User: What chemical problem does this site on the universal stress protein from unclassified Nitrospirota pose for a binder?

Expert: It mixes exposed aromatic and aliphatic side chains with charged ones, across helices and loops. A binder has to cover the greasy parts without burying charges that lack partners. All structures and binding outcomes here are computational estimates, and none has been measured.

User: Here are the sequences.

Target: MITLHRILMATDFSDYSNEALEYAVQLARGFGADLYLLNVFEPPFFSHTGVSPGVRPEIHQWIKEVKEEEHHKLNKLADRVRHQGPNVHAILKEGTPFLEILKTAGEIPADLIVLGTHGRTGLGHVLMGSVAERVVRKAACPVFTVKPKALGSKKEEKGS

Starting 89-residue minibinder: DDDEKNYIPIPIEDEDGNEVTLYLHRKLSAGERARFKDEDGNKYVSAPVDEDDEDDDDYEILQAFEDKDGNVVLYAYLNKDGDVKIKKA

Predicted structure:
Amino acid sequence: MITLHRILMATDFSDYSNEALEYAVQLARGFGADLYLLNVFEPPFFSHTGVSPGVRPEIHQWIKEVKEEEHHKLNKLADRVRHQGPNVHAILKEGTPFLEILKTAGEIPADLIVLGTHGRTGLGHVLMGSVAERVVRKAACPVFTVKPKALGSKKEEKGS
Amino acid sequence: DDDEKNYIPIPIEDEDGNEVTLYLHRKLSAGERARFKDEDGNKYVSAPVDEDDEDDDDYEILQAFEDKDGNVVLYAYLNKDGDVKIKKA
């Protein structure tokens, strides 16, 4: 019999990741597993040291405020999921999404990674986003990918 | 809102070394993406870098930008000298 103790779920707060989270919650409940909710803040190009030093204090403040808002959203999501039964751990990381997902999966360690096939862009013609593809190829544990139910007909990003 | 107080000017160079400015909005978009405008008022949102967009070894793409139609139209990249520049897609 397969047992799961620690499930890692990567979220970008999109409707696509929320659909995947529904599956992660049911898996966590069914196996009695802990659920780890991970959000990865990807640093923007203007945080790079090659960008003008004169704007860095305002940029640092912008990054701090955005990270605080994302941390708040992650904690609110974790609280909502706890009401559905699972023991939930919220994790905020900064870096390259697929790398931080893989690194966190190793640190927990995770028995399963759950993620949506599409992120914030929601490109309807793409079967699997680059983050999901890279995680599937490189993970040391099973990966459970969730396709959006309404892909391509109601959620096209073009024209938004 | 388009009030200048809501934007942080980010001076950057294009491929030819001309100074241009991107203006970063202090708030994310409804889709949780960083918002920018250029000096002409064209608006962009941050986008993930596609693996296929980095098939040249001479530079590293740091950020893609989508226009209002969802097309990637700009990249910010790191050249061999360690400078961050912008170019059209």

Where does the binder sit?

Expert: In the model, its strands lie against target F45, F46 and W62, while its loops reach target K73, R120 and R134. Each variant mutates the parent, the best binder so far, and is compared with it.

User: What about E to Y at position 66 and A to Y at position 76?

Expert: The pair is expected to hurt, and yields no reliable pose. Both are strand positions: E66 has no steady target contact, while A76 lies against target F45. Tyrosine may be too bulky there, though either mutation could be responsible.

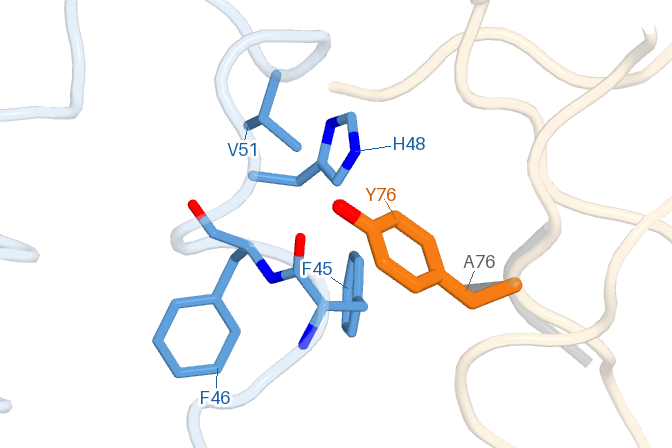
A to Y at position 76, overlaid on the parent's pose near target F45, F46 and H48, with the old side chain gray, the new orange and target residues blue. Here and below, any dashes link polar atoms that lie close in one sampled model; only those that persist from model to model count as bonds in the text.

User: And K to R at position 68 with D to L at position 69?

Expert: Predicted binding is essentially unchanged, so the parent stays. The pose shifts, but neither loop position holds a target contact before or after, which may explain the tolerance.

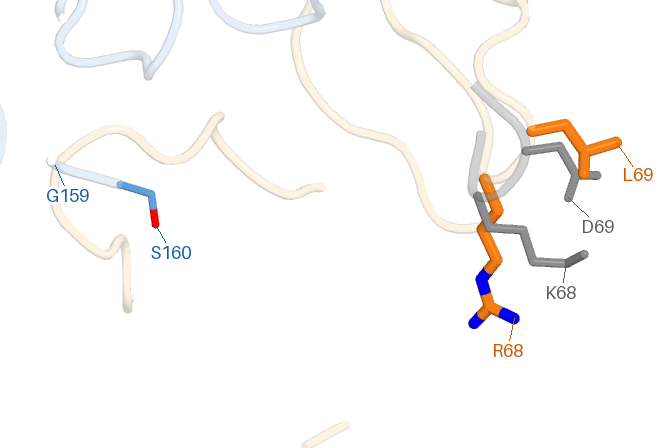
K to R at position 68 and D to L at position 69, with target G159 and S160.

User: Take P to Y at position 9, P to F at position 11 and R to K at position 26.

Expert: That is a predicted loss, with the binder's placement uncertain. In the parent, both strand prolines graze target V55, and loop residue R26 forms a salt bridge with target E58. Replacing prolines may loosen the strand, and lysine has less reach than arginine, but these effects can't be separated.

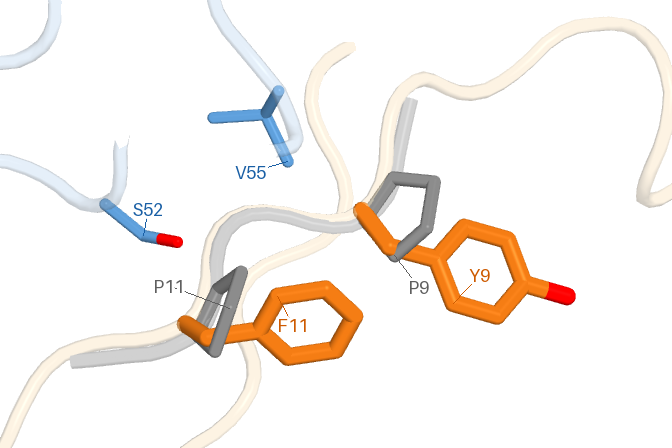
P to Y at position 9 and P to F at position 11, overlaid on the parent's pose near target S52 and V55.

User: What of P to L at position 9, E to M at position 32 and A to N at position 34?

Expert: This combination is computed to be unfavorable. The pose moves, and L9 makes no steady contact. In the loop, M32 trades a salt bridge with target K73 for packing on target T11, D12, N39 and V40. Polar N34 only brushes target W62, where alanine packed, perhaps a poor match for a greasy surface.

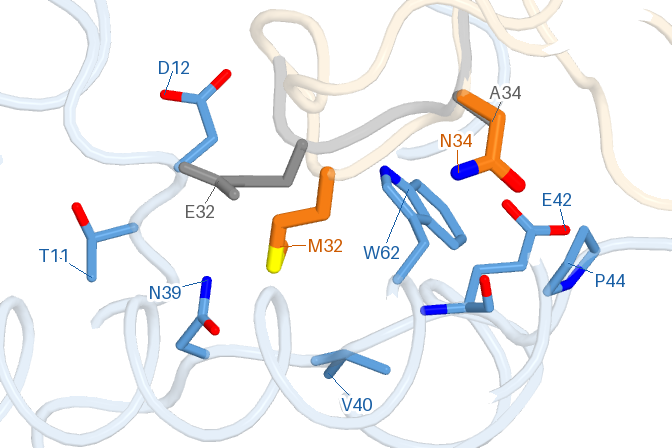
E to M at position 32 and A to N at position 34, with the parent overlaid on the new pose near target D12, V40, P44 and W62.

User: How about I to L at position 8 and D to Q at position 69?

Expert: These are expected to help, and the variant becomes the parent. Strand residue L8 lies on target E58 and W62, as isoleucine did, and Q69 stays off the interface. Binder P11 picks up target R56, but other contacts disappear, so the contacts don't readily explain the gain.

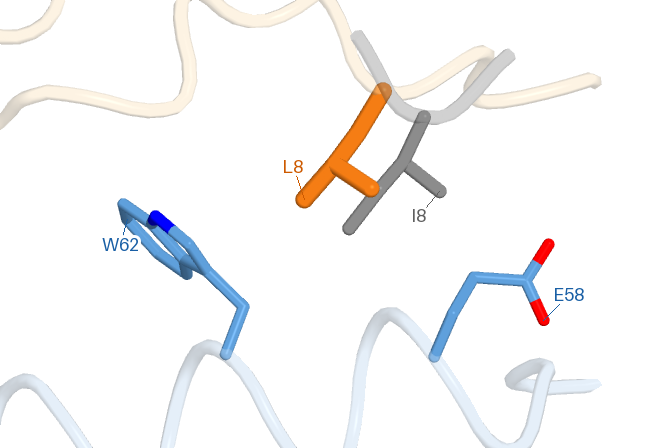
I to L at position 8, with target E58 and W62.

User: Suppose we change R to Y at position 26 and A to Y at position 30.

Expert: The predicted loss is large, and no dependable pose emerges. In the parent, R26 has a backbone hydrogen bond to target W62, and A30 skims target K73 and R120. Two bulky rings may not fit this loop.

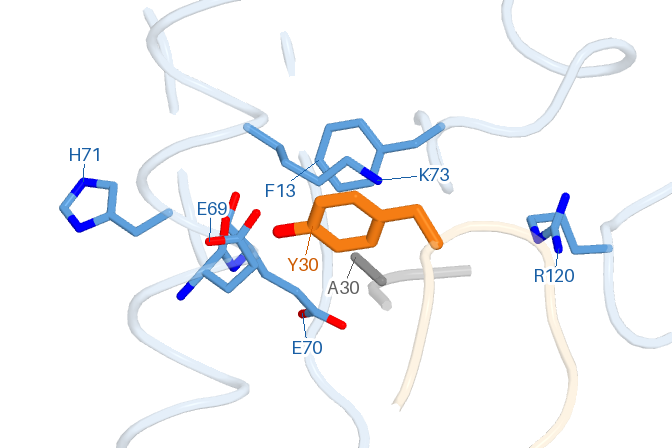
A to Y at position 30, overlaid on the parent's pose near target E70, K73 and R120.

User: What happens with E to G at position 32, A to W at position 34 and K to E at position 68?

Expert: They are predicted to stabilize the complex, and all three carry forward. None of these positions holds a steady contact in the parent. In a shifted pose, W34 nestles against target F41, P43, P44, I63 and V66 and hydrogen-bonds to the backbone of target E42. G32 grazes target R120, and E68 stays clear. Tryptophan plausibly contributes most, offering a broad ring and an NH donor, though it isn't tested alone.

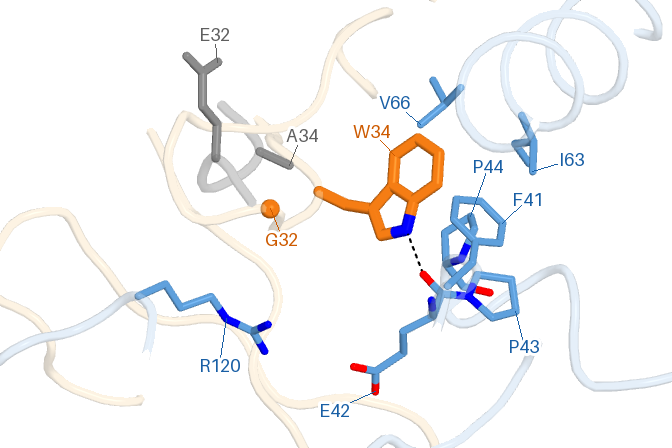
A to W at position 34 and E to G at position 32, with target F41, E42, P43, P44, I63, V66 and R120.

User: And H to V at position 25 with W to L at position 34?

Expert: That is expected to hurt. V25, on a strand, loses histidine's faint contact with target W62. The pose shifts, and L34 packs only on that same tryptophan. Leucine seems too small for the patch W34 covers, and its side chain cannot donate the hydrogen bond.

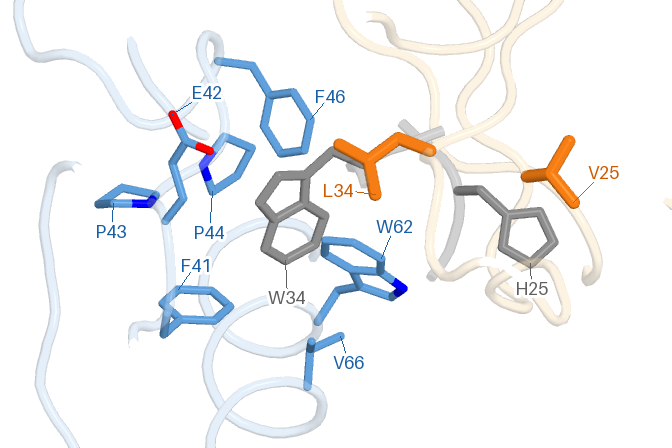
W to L at position 34 and H to V at position 25, with target F41, E42, P44 and W62.

User: What about P to Y at position 9 and F to I at position 36?

Expert: Together they are computed to be strongly unfavorable. P9 rests on target R56 and strand residue F36 on target F45, and neither replacement keeps its contact. Every variant replacing P9 has fared worse, though always alongside other mutations.

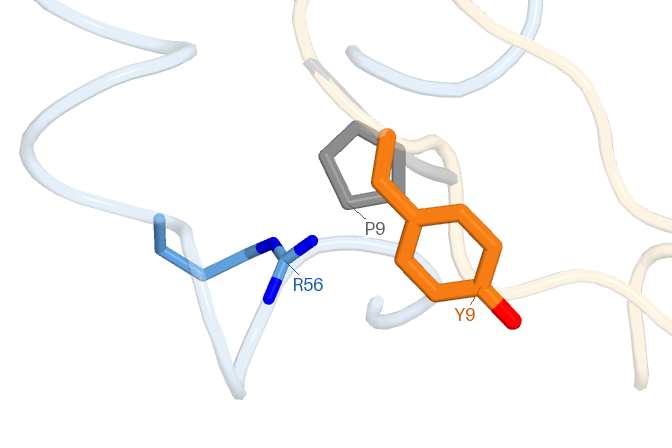
P to Y at position 9, with target R56.

User: Consider N to I at position 6 and Q to I at position 63.

Expert: The result is a predicted loss. Loop position 6 just brushes target W62 either way. At strand position 63, isoleucine still packs on target F45 but lacks the amide that bonds to that residue's backbone, a likely cost.

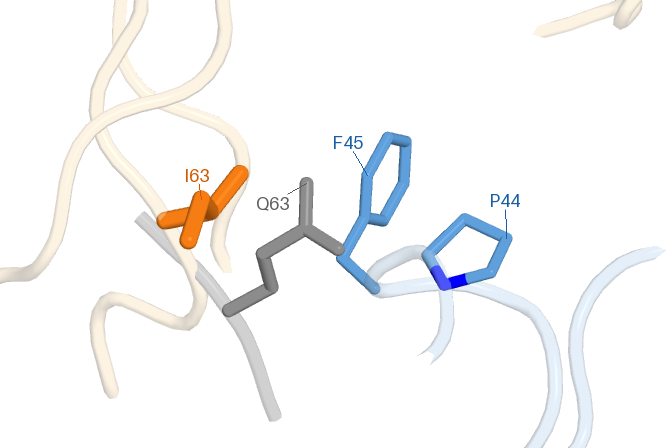
Q to I at position 63, with target P44 and F45.

User: How do E to D at position 4 and G to S at position 31 fare?

Expert: They bring a predicted gain and make a new parent. Loop position 4 stays off the target. Where G31 only grazed target R120, S31 bonds to it through the backbone and also hydrogen-bonds to target E157. A small hydroxyl suits a carboxylate neighbor, making serine the likelier contributor.

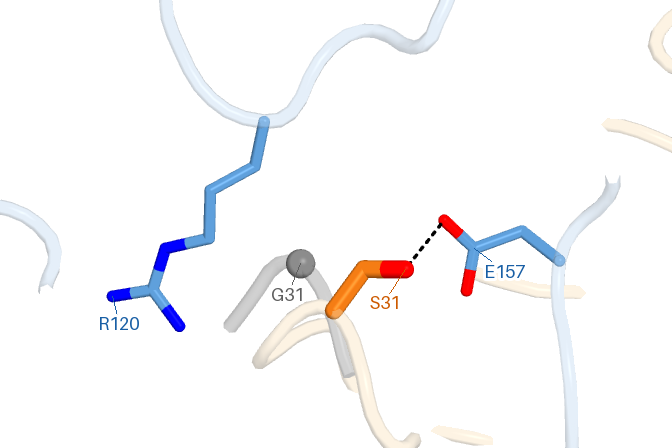
G to S at position 31, with target R120 and E157.

User: Try K to R at position 5, L to I at position 8 and L to V at position 28.

Expert: These are predicted to destabilize the complex greatly. R5 loses lysine's light touch on target W62. I8 keeps target I59 and W62 but drops R56 and E58, while loop residue V28 lets go of target V66 and E70. Leucine, which branches farther from the backbone, may reach these surfaces better.

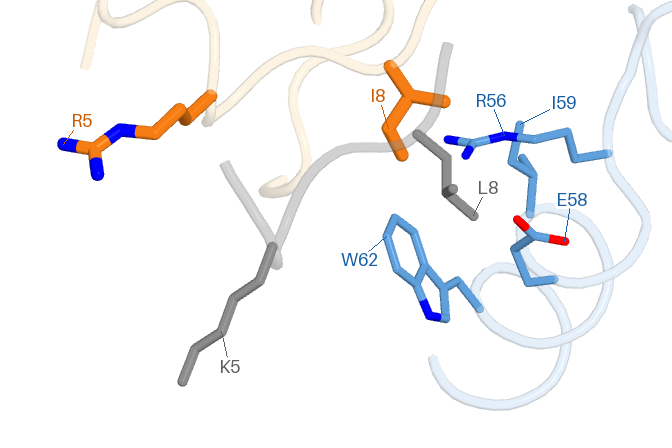
L to I at position 8 and K to R at position 5, with target R56, E58, I59 and W62.

User: What about L to G at position 24 and R to V at position 26?

Expert: Expect them to hurt substantially. Glycine removes the strand side chain that covers target F46 and I59. V26 makes a backbone hydrogen bond to target W62 but cannot keep arginine's salt bridge with target E65. New packing elsewhere apparently fails to compensate.

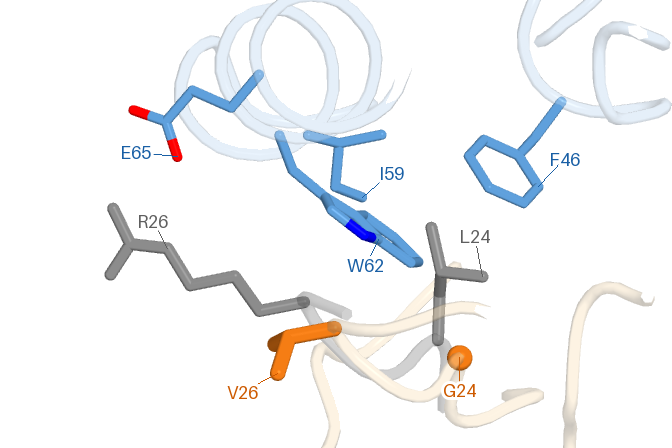
L to G at position 24 and R to V at position 26, with target F46, I59, W62 and E65.

User: And G to A at position 32 with F to L at position 65?

Expert: A large loss is predicted. A32 retains the backbone hydrogen bond to target R120, but strand residue L65 gives up phenylalanine's contact with target F45. Binder E51 also loses its salt bridge with target R137. The missing ring is a plausible cause, although alanine could strain the loop.

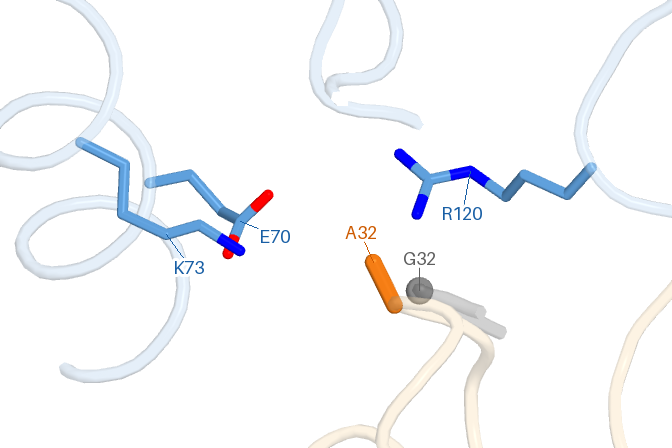
G to A at position 32, with target E70, K73 and R120.

User: What of L to Y at position 8 and S to I at position 31?

Expert: This variant is computed to be highly unfavorable. Y8 keeps leucine's partners and adds a hydrogen bond to target W62. I31 packs on target T121 but forfeits both of serine's hydrogen bonds, which may be the greater problem.

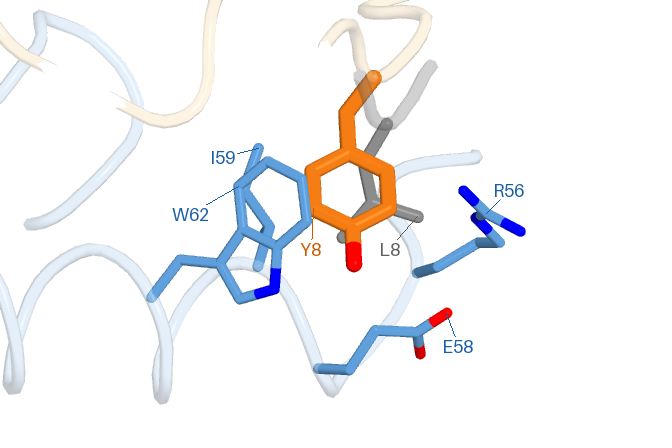
L to Y at position 8, with target R56, E58, I59 and W62.

User: Take N to W at position 6 and Q to Y at position 63.

Expert: They are expected to hurt badly. W6 still only skims target W62. Y63 packs on target E42, P44 and F45, but its hydrogen bond goes to the backbone of target P43 instead of F45. The pose shifts and contacts with target V55, R120 and R137 are lost, suggesting that added bulk displaces the binder.

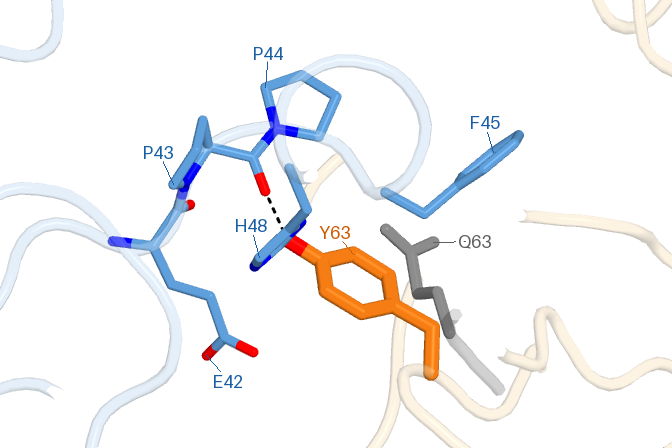
Q to Y at position 63, with target E42, P43, P44 and F45.

User: What about G to P at position 32 and W to P at position 34?

Expert: The predicted destabilization is severe. P32, with no backbone NH, merely packs on target R120 where glycine hydrogen-bonded. In the altered pose, P34 rests on target W62 and abandons tryptophan's patch, much as leucine did.

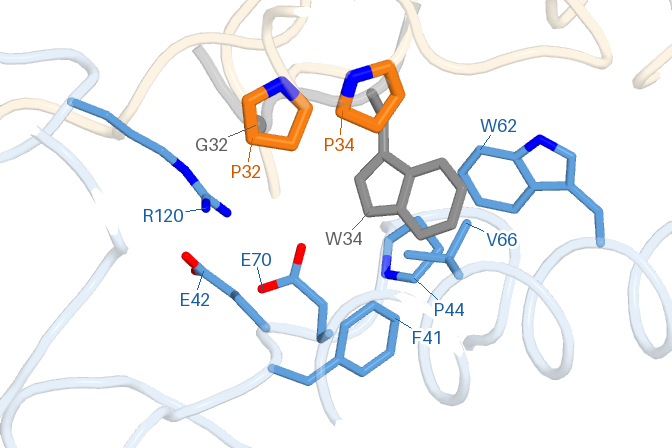
G to P at position 32 and W to P at position 34, with target F41, E42, P44, W62 and R120.

User: Which design comes out best?

Expert: The current parent, which carries D4, L8, S31, G32, W34, E68 and Q69. It is confidently modelled and predicted to bind far better than the start.

Final sequence: DDDDKNYLPIPIEDEDGNEVTLYLHRKLSASGRWRFKDEDGNKYVSAPVDEDDEDDDDYEILQAFEDEQGNVVLYAYLNKDGDVKIKKA

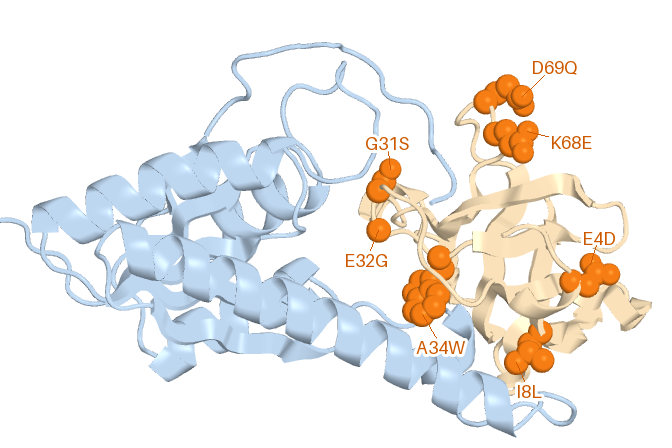
The final complex, with the target pale blue, the binder pale orange and side chains that differ from the start as orange spheres.

User: So what does this target want from a binder?

Expert: Because mutations come in groups, each preference is an inference. The predictions favor tryptophan at binder position 34, covering target F41, P43, P44, I63 and V66 and bonding to E42. Around target F45, they favor phenylalanines at binder positions 36 and 65, a small residue at 76 and glutamine's amide at 63. Leucines at binder positions 8, 24 and 28 cover target F46 and the helix bearing I59, W62 and V66, with the binder's P9 and P11 alongside.

At the polar edge, they favor binder S31 and G32 for hydrogen bonds to target R120 and E157, and binder R26 opposite target E65. They disfavor shrinking the hydrophobic side chains, replacing those prolines, trading hydrogen-bonding groups for hydrocarbon, and putting bulky rings at binder positions 30, 63 or 76.